Side-chain substitutions in a minibinder against ribosomal protein bL21

A phenylalanine in a loop of bL21, a protein of the bacterial large ribosomal subunit, offered an aromatic surface beside strands bearing both nonpolar side chains and lysines. A helical minibinder of 77 residues was modelled against this site.

Target sequence: MYAIVKFKGKQYKIKEGEEFDVDRIDAQKGDKVSIDDILFLSPDNQEPLFSQENLKKTKVLCEVLKQGKGKKEFSFKTNSRTNYKRKIGFRPSFTKLKVLKIEL

Starting binder sequence: GEEEAEEAAEDVQMLRFFRRNIRRMSIIDLENILEVMAWYMTELRAAAHRPGRRRNLRRFERLFRRFRRELRRRRAQ

That loop residue was the target's Phe50, and at the start it touched the binder's Phe17, Asn21, Met25 and Asp29. The binder's first helix also set Phe17 and Phe18 against target Phe40, while its second helix lay across target Ile4 and Leu39. Binder Glu10 and Glu35 formed salt bridges with target Lys13 and Lys6, respectively.

Each step made one or two substitutions in the baseline, meaning the best design up to that point, and was judged against it. All structures and binding effects here were computed, and only experiments could confirm them.

Step 1. F18Y, in the first helix, left predicted binding about the same, and the baseline stood. Tyrosine kept an aromatic ring against target Phe40, and its hydroxyl seemed tolerable in this setting. Elsewhere, binder Glu6 and Glu10 gained salt bridges to target Lys15 while hydrogen bonds to target Gln52 disappeared, changes that may have offset each other.

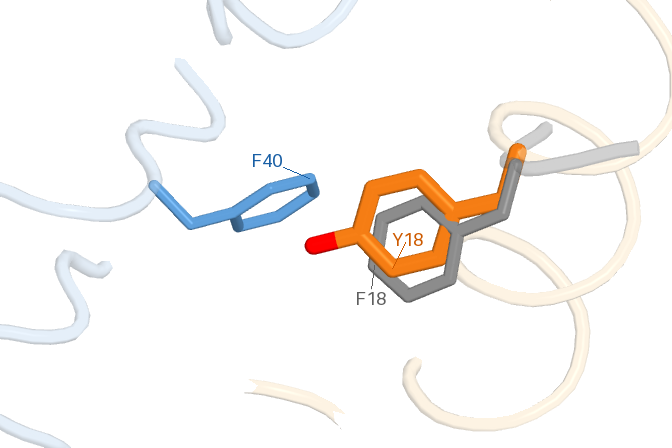
F18Y beside target Phe40, with the old side chain in gray, the new one in orange and the target in blue. The close-ups each come from a single predicted structure, whose polar contacts are dashed; the text follows the consensus of the predictions, so the two can differ.

Step 2. M25I with W39E was predicted to diminish binding greatly. Met25, in the loop after the first helix, had rested on target Phe50, and Trp39, in the second helix, had covered target Ile4, Gln11 and Lys13. The variant could not be placed reliably. A charge beside nonpolar Ile4 or a branched residue in the loop could have been responsible.

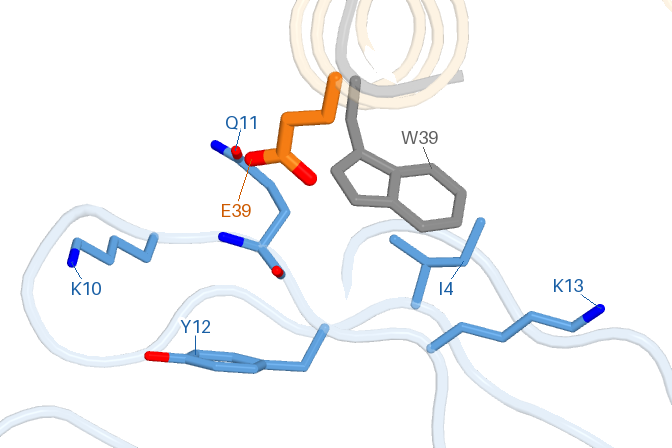
W39E laid onto the earlier design's pose, near target Ile4, Gln11 and Lys13.

Step 3. Combining N21F and M25I made the design less likely to bind, by the model. Asn21, in the first helix, and Met25 had both touched target Phe50, but no dependable arrangement emerged for their replacements. An added ring and a branched chain may have fitted poorly there, although their effects could not be separated.

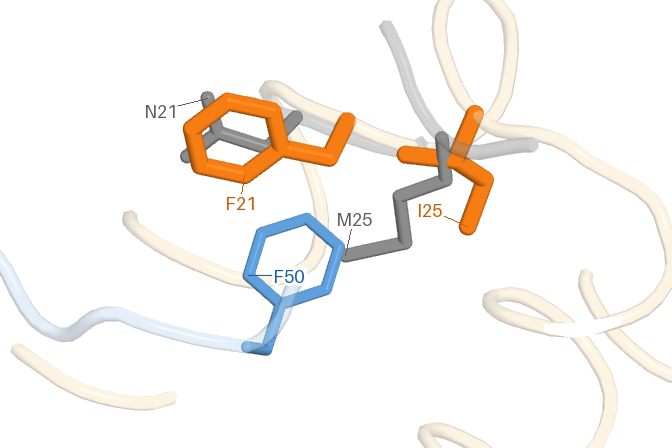
N21F and M25I around target Phe50.

Step 4. The second-helix pair I28V and E35S had little effect on predicted binding and was not kept. The shorter valine lost isoleucine's contact with target Gln52. Serine gave up glutamate's salt bridge to target Lys6 and its contact with Leu39, hydrogen bonding to target Gln11 instead. The lost contacts appeared replaceable, perhaps helped by new salt bridges to target Lys15.

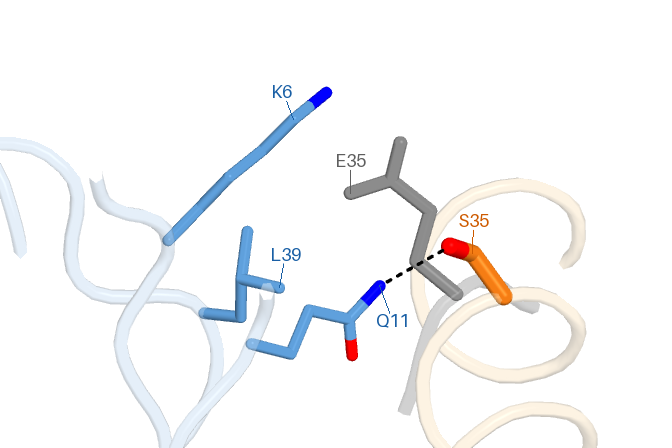
E35S with target Lys6, Gln11 and Leu39.

Step 5. With R24Q, the design was about as likely to bind as before, by the model, so the baseline stayed. Arg24, at the end of the first helix, had only grazed target Phe50, and glutamine made no lasting contact. The positive charge at this peripheral position seemed to matter little.

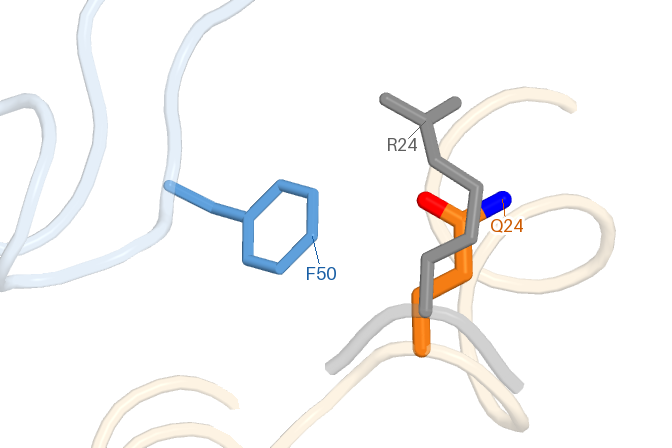
R24Q near target Phe50.

Step 6. I33N and E35D together were predicted to diminish binding. Ile33, in the second helix, had sat just within reach of target Leu39, Phe40 and Phe50, while Glu35 had paired with target Lys6. The new binding geometry was uncertain. A polar amide facing that nonpolar patch, or the shorter reach of aspartate, might explain the loss.

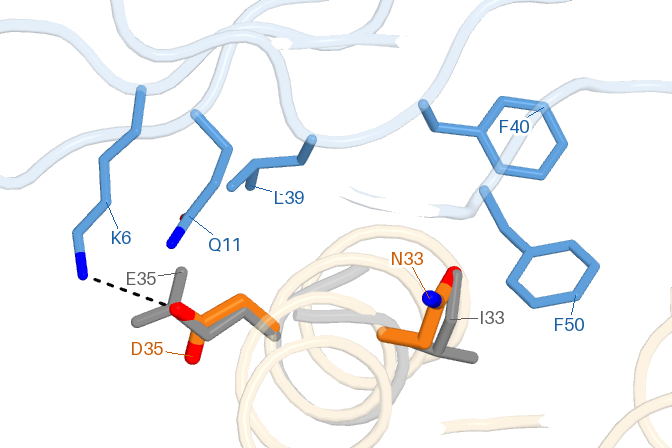
I33N and E35D with target Lys6, Gln11, Leu39, Phe40 and Phe50.

Step 7. At the same positions, I33E and E35Q left the design far less likely to bind, by the model, and no convincing complex formed. Glutamate would have brought a charge toward the nonpolar patch, while neutral glutamine could not keep the salt bridge to target Lys6. Burying an unpaired charge is generally costly, but neither substitution was tested alone.

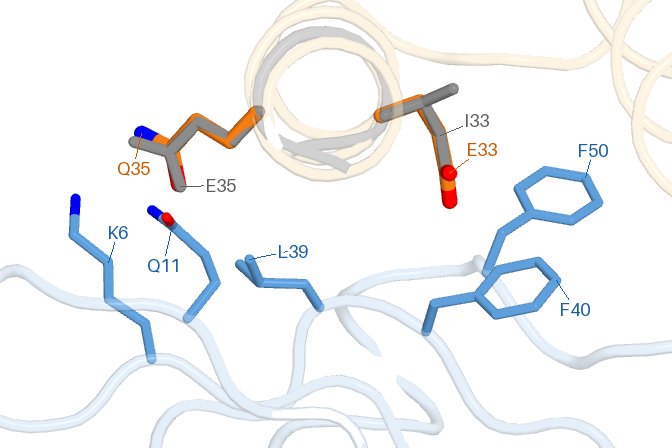
I33E and E35Q laid onto the earlier design's pose, near target Lys6, Leu39, Phe40 and Phe50.

Step 8. I33A was predicted to boost binding greatly and entered the baseline. Where isoleucine had only brushed the nonpolar patch, the smaller alanine packed against target Phe50. This suggested that a methyl group let the helix settle closer without introducing a polar group. Binder Glu6 and Glu10 gained salt bridges to target Lys15, and Glu10 also met target Tyr2. Some contacts lapsed, including that of binder Asn21 with Phe50.

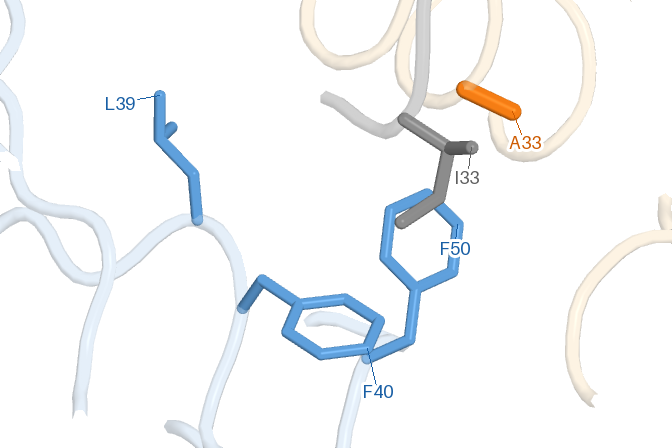
I33A facing target Leu39, Phe40 and Phe50.

Step 9. Predicted binding was essentially unchanged by G52A, which was not carried forward. Neither glycine nor alanine in this binder loop made steady contact with the target, so the added methyl group apparently had nothing to act on at the interface.

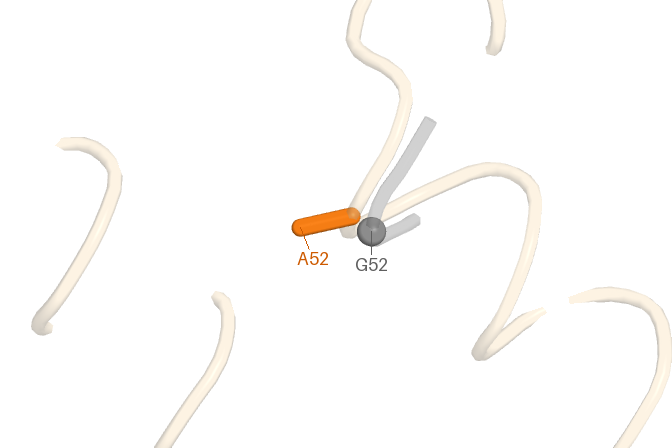
G52A in the binder, with no target residue close enough to be drawn.

Step 10. F18D made the design far less likely to bind, by the model. In the current baseline, Phe18 lay against both Phe40 and Phe50 of the target, whereas the aspartate variant found no reliable position. A short, charged side chain was probably a poor replacement for a ring lodged against two other rings.

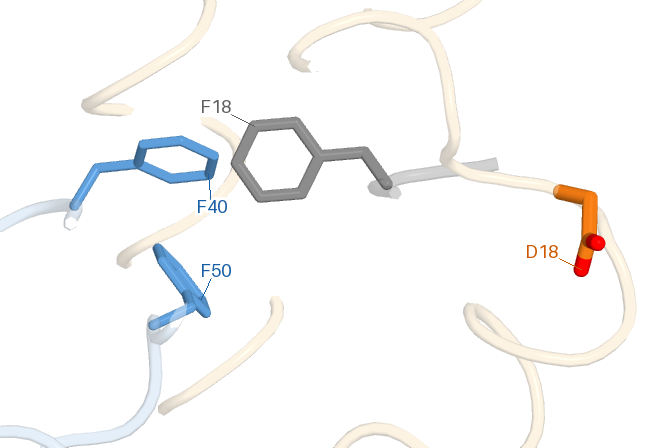
F18D laid onto the earlier design's pose, beside target Phe40 and Phe50.

Step 11. E35D plus Y40H, both in the second helix, was predicted to diminish binding. Aspartate lost the salt bridge to target Lys6, though the position still had a hydrogen bond to target Gln11, now involving backbone. Histidine failed to keep tyrosine's contact with target Ile4. Both replacements were shorter, and either loss of reach could have mattered.

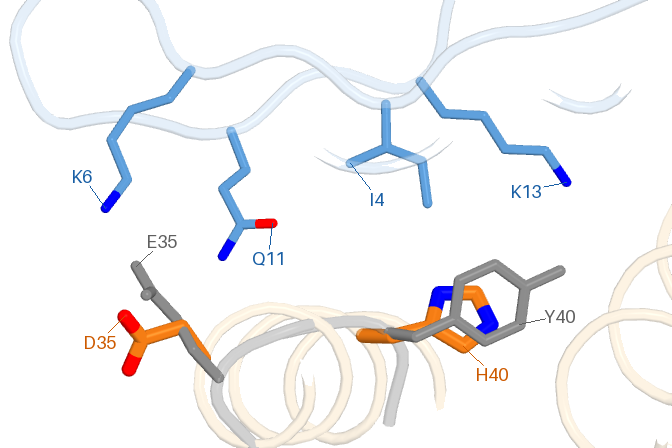
E35D and Y40H with target Ile4, Lys6, Gln11 and Lys13.

Step 12. F18Y, now tried on the baseline containing Ala33, was predicted to diminish binding sharply. Tyrosine held on to target Phe40 but lost Phe50, as did binder Asn32 and Ala33. The same substitution had been neutral in step 1, so the packing that came with Ala33 may have left no room for a hydroxyl. Tolerance of a substitution depended on the rest of the design.

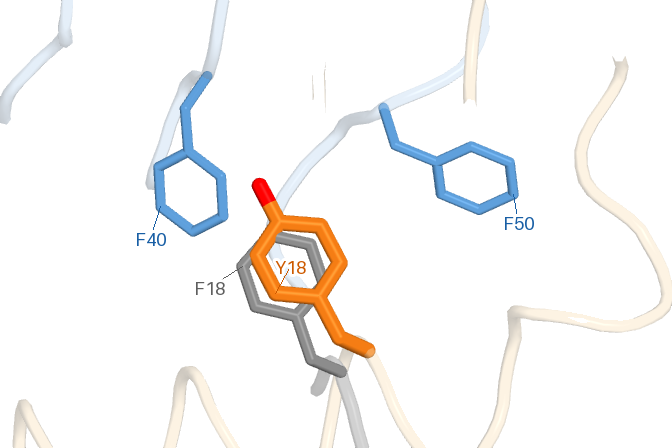
F18Y beside target Phe40 and Phe50.

Step 13. N32L, in the second helix, made no appreciable difference to predicted binding, and asparagine was retained. Both side chains touched target Phe50. They are similar in size and branch at the same carbon, which suggested that greater hydrophobicity alone added little here.

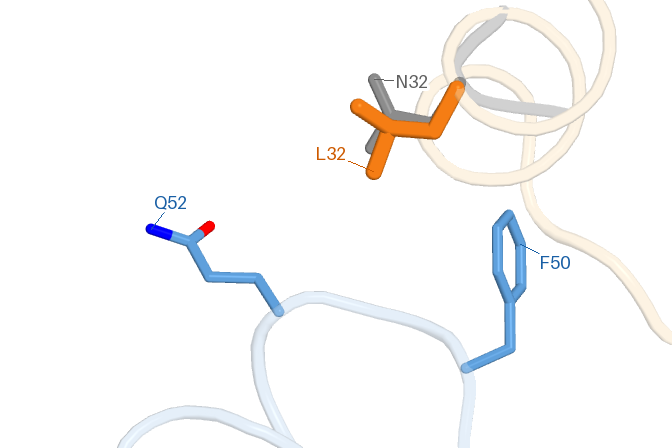
N32L near target Phe50 and Gln52.

Step 14. R24S and W39G together made the design more likely to bind, by the model, and both joined the baseline. Binder position 24 had no steady contact before or after. Trp39 had spanned target Ile4, Gln11, Tyr12 and Lys13, whereas glycine scarcely reached Gln11. However, binder Met14 now met Ile4, and binder Val36 gained a backbone hydrogen bond to Gln11. Removing the bulky ring may have let the helices approach the strands, though a contribution from R24S could not be excluded.

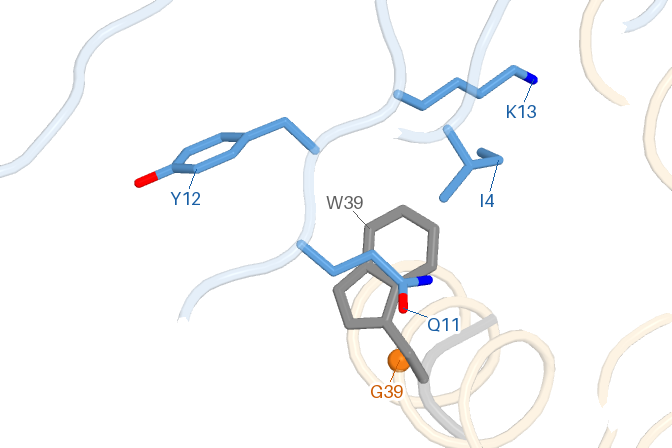
W39G with target Ile4, Gln11, Tyr12 and Lys13.

Step 15. The first-helix substitution F17V was predicted to diminish binding. Phenylalanine had bridged target Phe40, Pro48 and Phe50, and valine kept only the latter two. Binder Asp29, Asn32 and Ala33 also came away from Phe50. New contacts along the target's Phe50 to Gln52 stretch apparently did not make up for the missing ring.

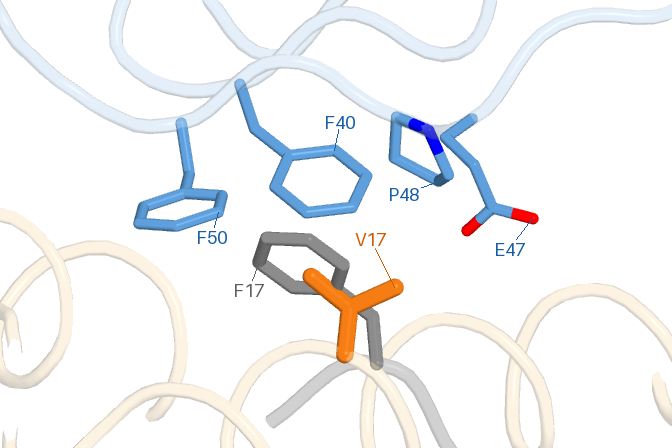
F17V among target Phe40, Glu47, Pro48 and Phe50.

Step 16. By the model, F18I left the design much less likely to bind. The original ring had touched target Phe40 and Phe50, but with isoleucine the binder's placement became uncertain. Being nonpolar seemed insufficient here, perhaps because a branched chain could not reproduce a flat aromatic face.

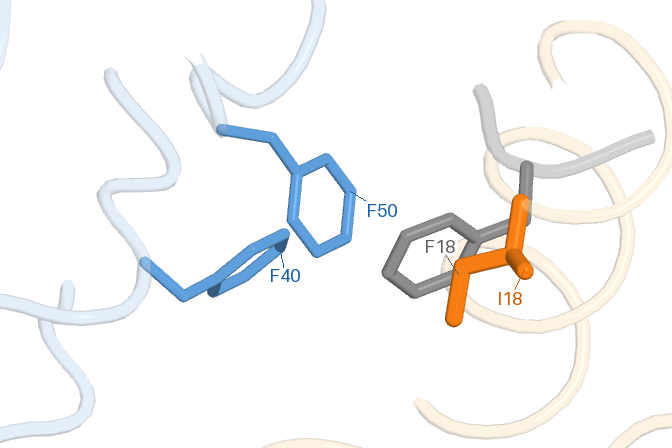
F18I next to target Phe40 and Phe50.

Step 17. F18L was predicted to diminish binding by a wide margin. Leucine kept no steady contact with the target, losing both Phe40 and Phe50. Since leucine generally suits helices well, the result pointed to the shape and reach of phenylalanine as the missing features.

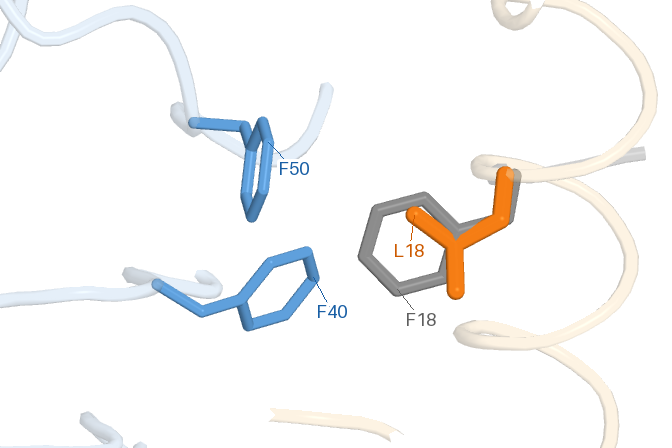
F18L next to target Phe40 and Phe50.

Step 18. A variant carrying F18Y and Y40R was far less likely to bind, by the model. As in step 12, binder positions 18, 32 and 33 lost target Phe50. Tyr40 had packed against target Ile4 and Lys13 and hydrogen bonded to the latter, while arginine merely skimmed target Gln11. A positive charge near that lysine may have been unfavorable, but F18Y could have accounted for the decline by itself.

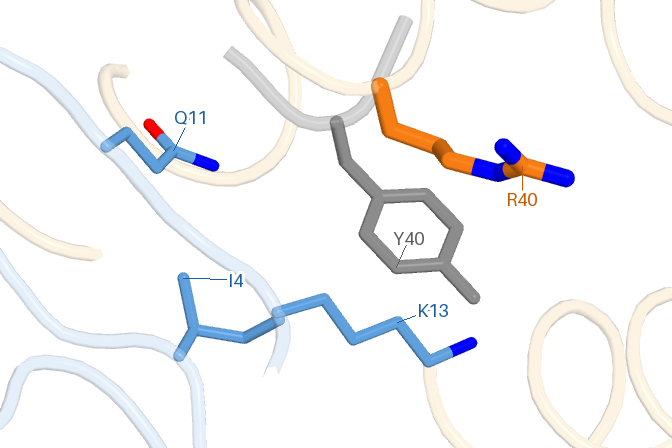
Y40R with target Ile4, Gln11 and Lys13.

Step 19. N32M was predicted to diminish binding severely. Methionine touched target Phe50 just as asparagine had, so the contacts did not explain the result. Its longer, more flexible chain may have fitted less well than the leucine of step 13, although that was tested on an earlier baseline.

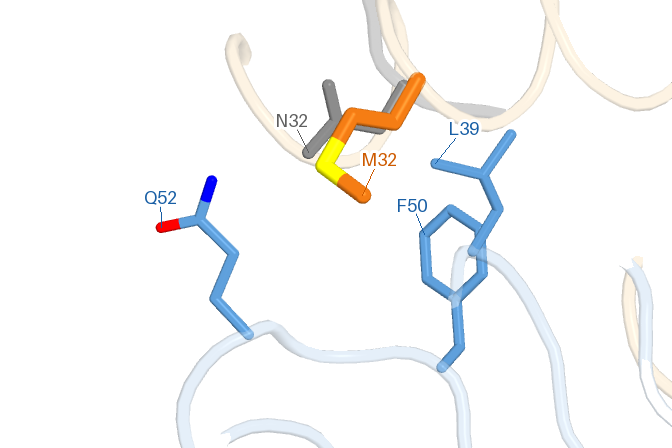
N32M near target Leu39, Phe50 and Gln52.

The best design overall was the baseline from step 14, carrying R24S, I33A and W39G. It was far more likely to bind than the starting design, by the model, and its interface was predicted with confidence.

Final binder sequence: GEEEAEEAAEDVQMLRFFRRNIRSMSIIDLENALEVMAGYMTELRAAAHRPGRRRNLRRFERLFRRFRRELRRRRAQ

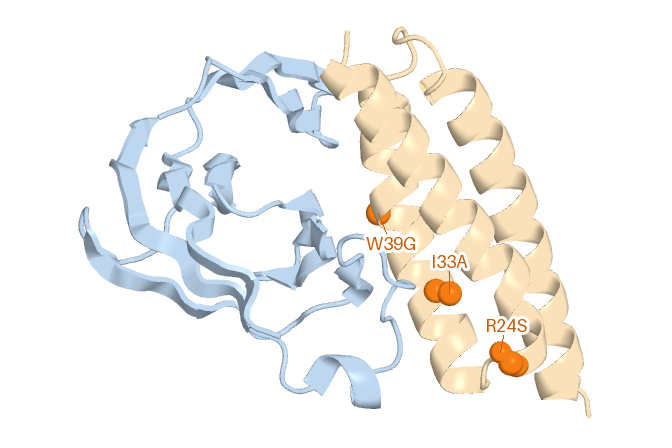
The final complex, with the target in pale blue, the binder in pale orange and side chains that differ from the start as orange spheres.

The predictions favored a binder built around the target's Phe40 and Phe50. Phenylalanines at binder positions 17 and 18 each reached both rings, and every replacement at 18, even tyrosine, was very costly once Ala33 was present. Position 33 did best with small, nonpolar alanine, which joined binder Met25, Asp29 and Asn32 around Phe50. Position 32 accepted asparagine or leucine, but methionine fared badly.

Along the strands, the favored design covered target Ile4 with Met14 and Tyr40, and target Leu39 with Val36. Glycine at binder position 39 was preferred to tryptophan, at least alongside Ser24. Polar contacts completed the interface: binder Gln13 hydrogen bonded to target Ser42, and binder Glu6, Glu10 and Glu35 paired with the target's lysines, although the salt bridge from Glu35 was dispensable in one early variant.

The predictions argued against removing either binder phenylalanine ring or putting a charge at position 18. With less certainty, because the substitutions came in pairs, they also disfavored polar residues at 33, isoleucine at 25, aspartate at 35, glutamate at 39 and the loss of Tyr40. Above all, they favored two phenylalanines meeting the target's two, with a neighboring side chain small enough to let them fit.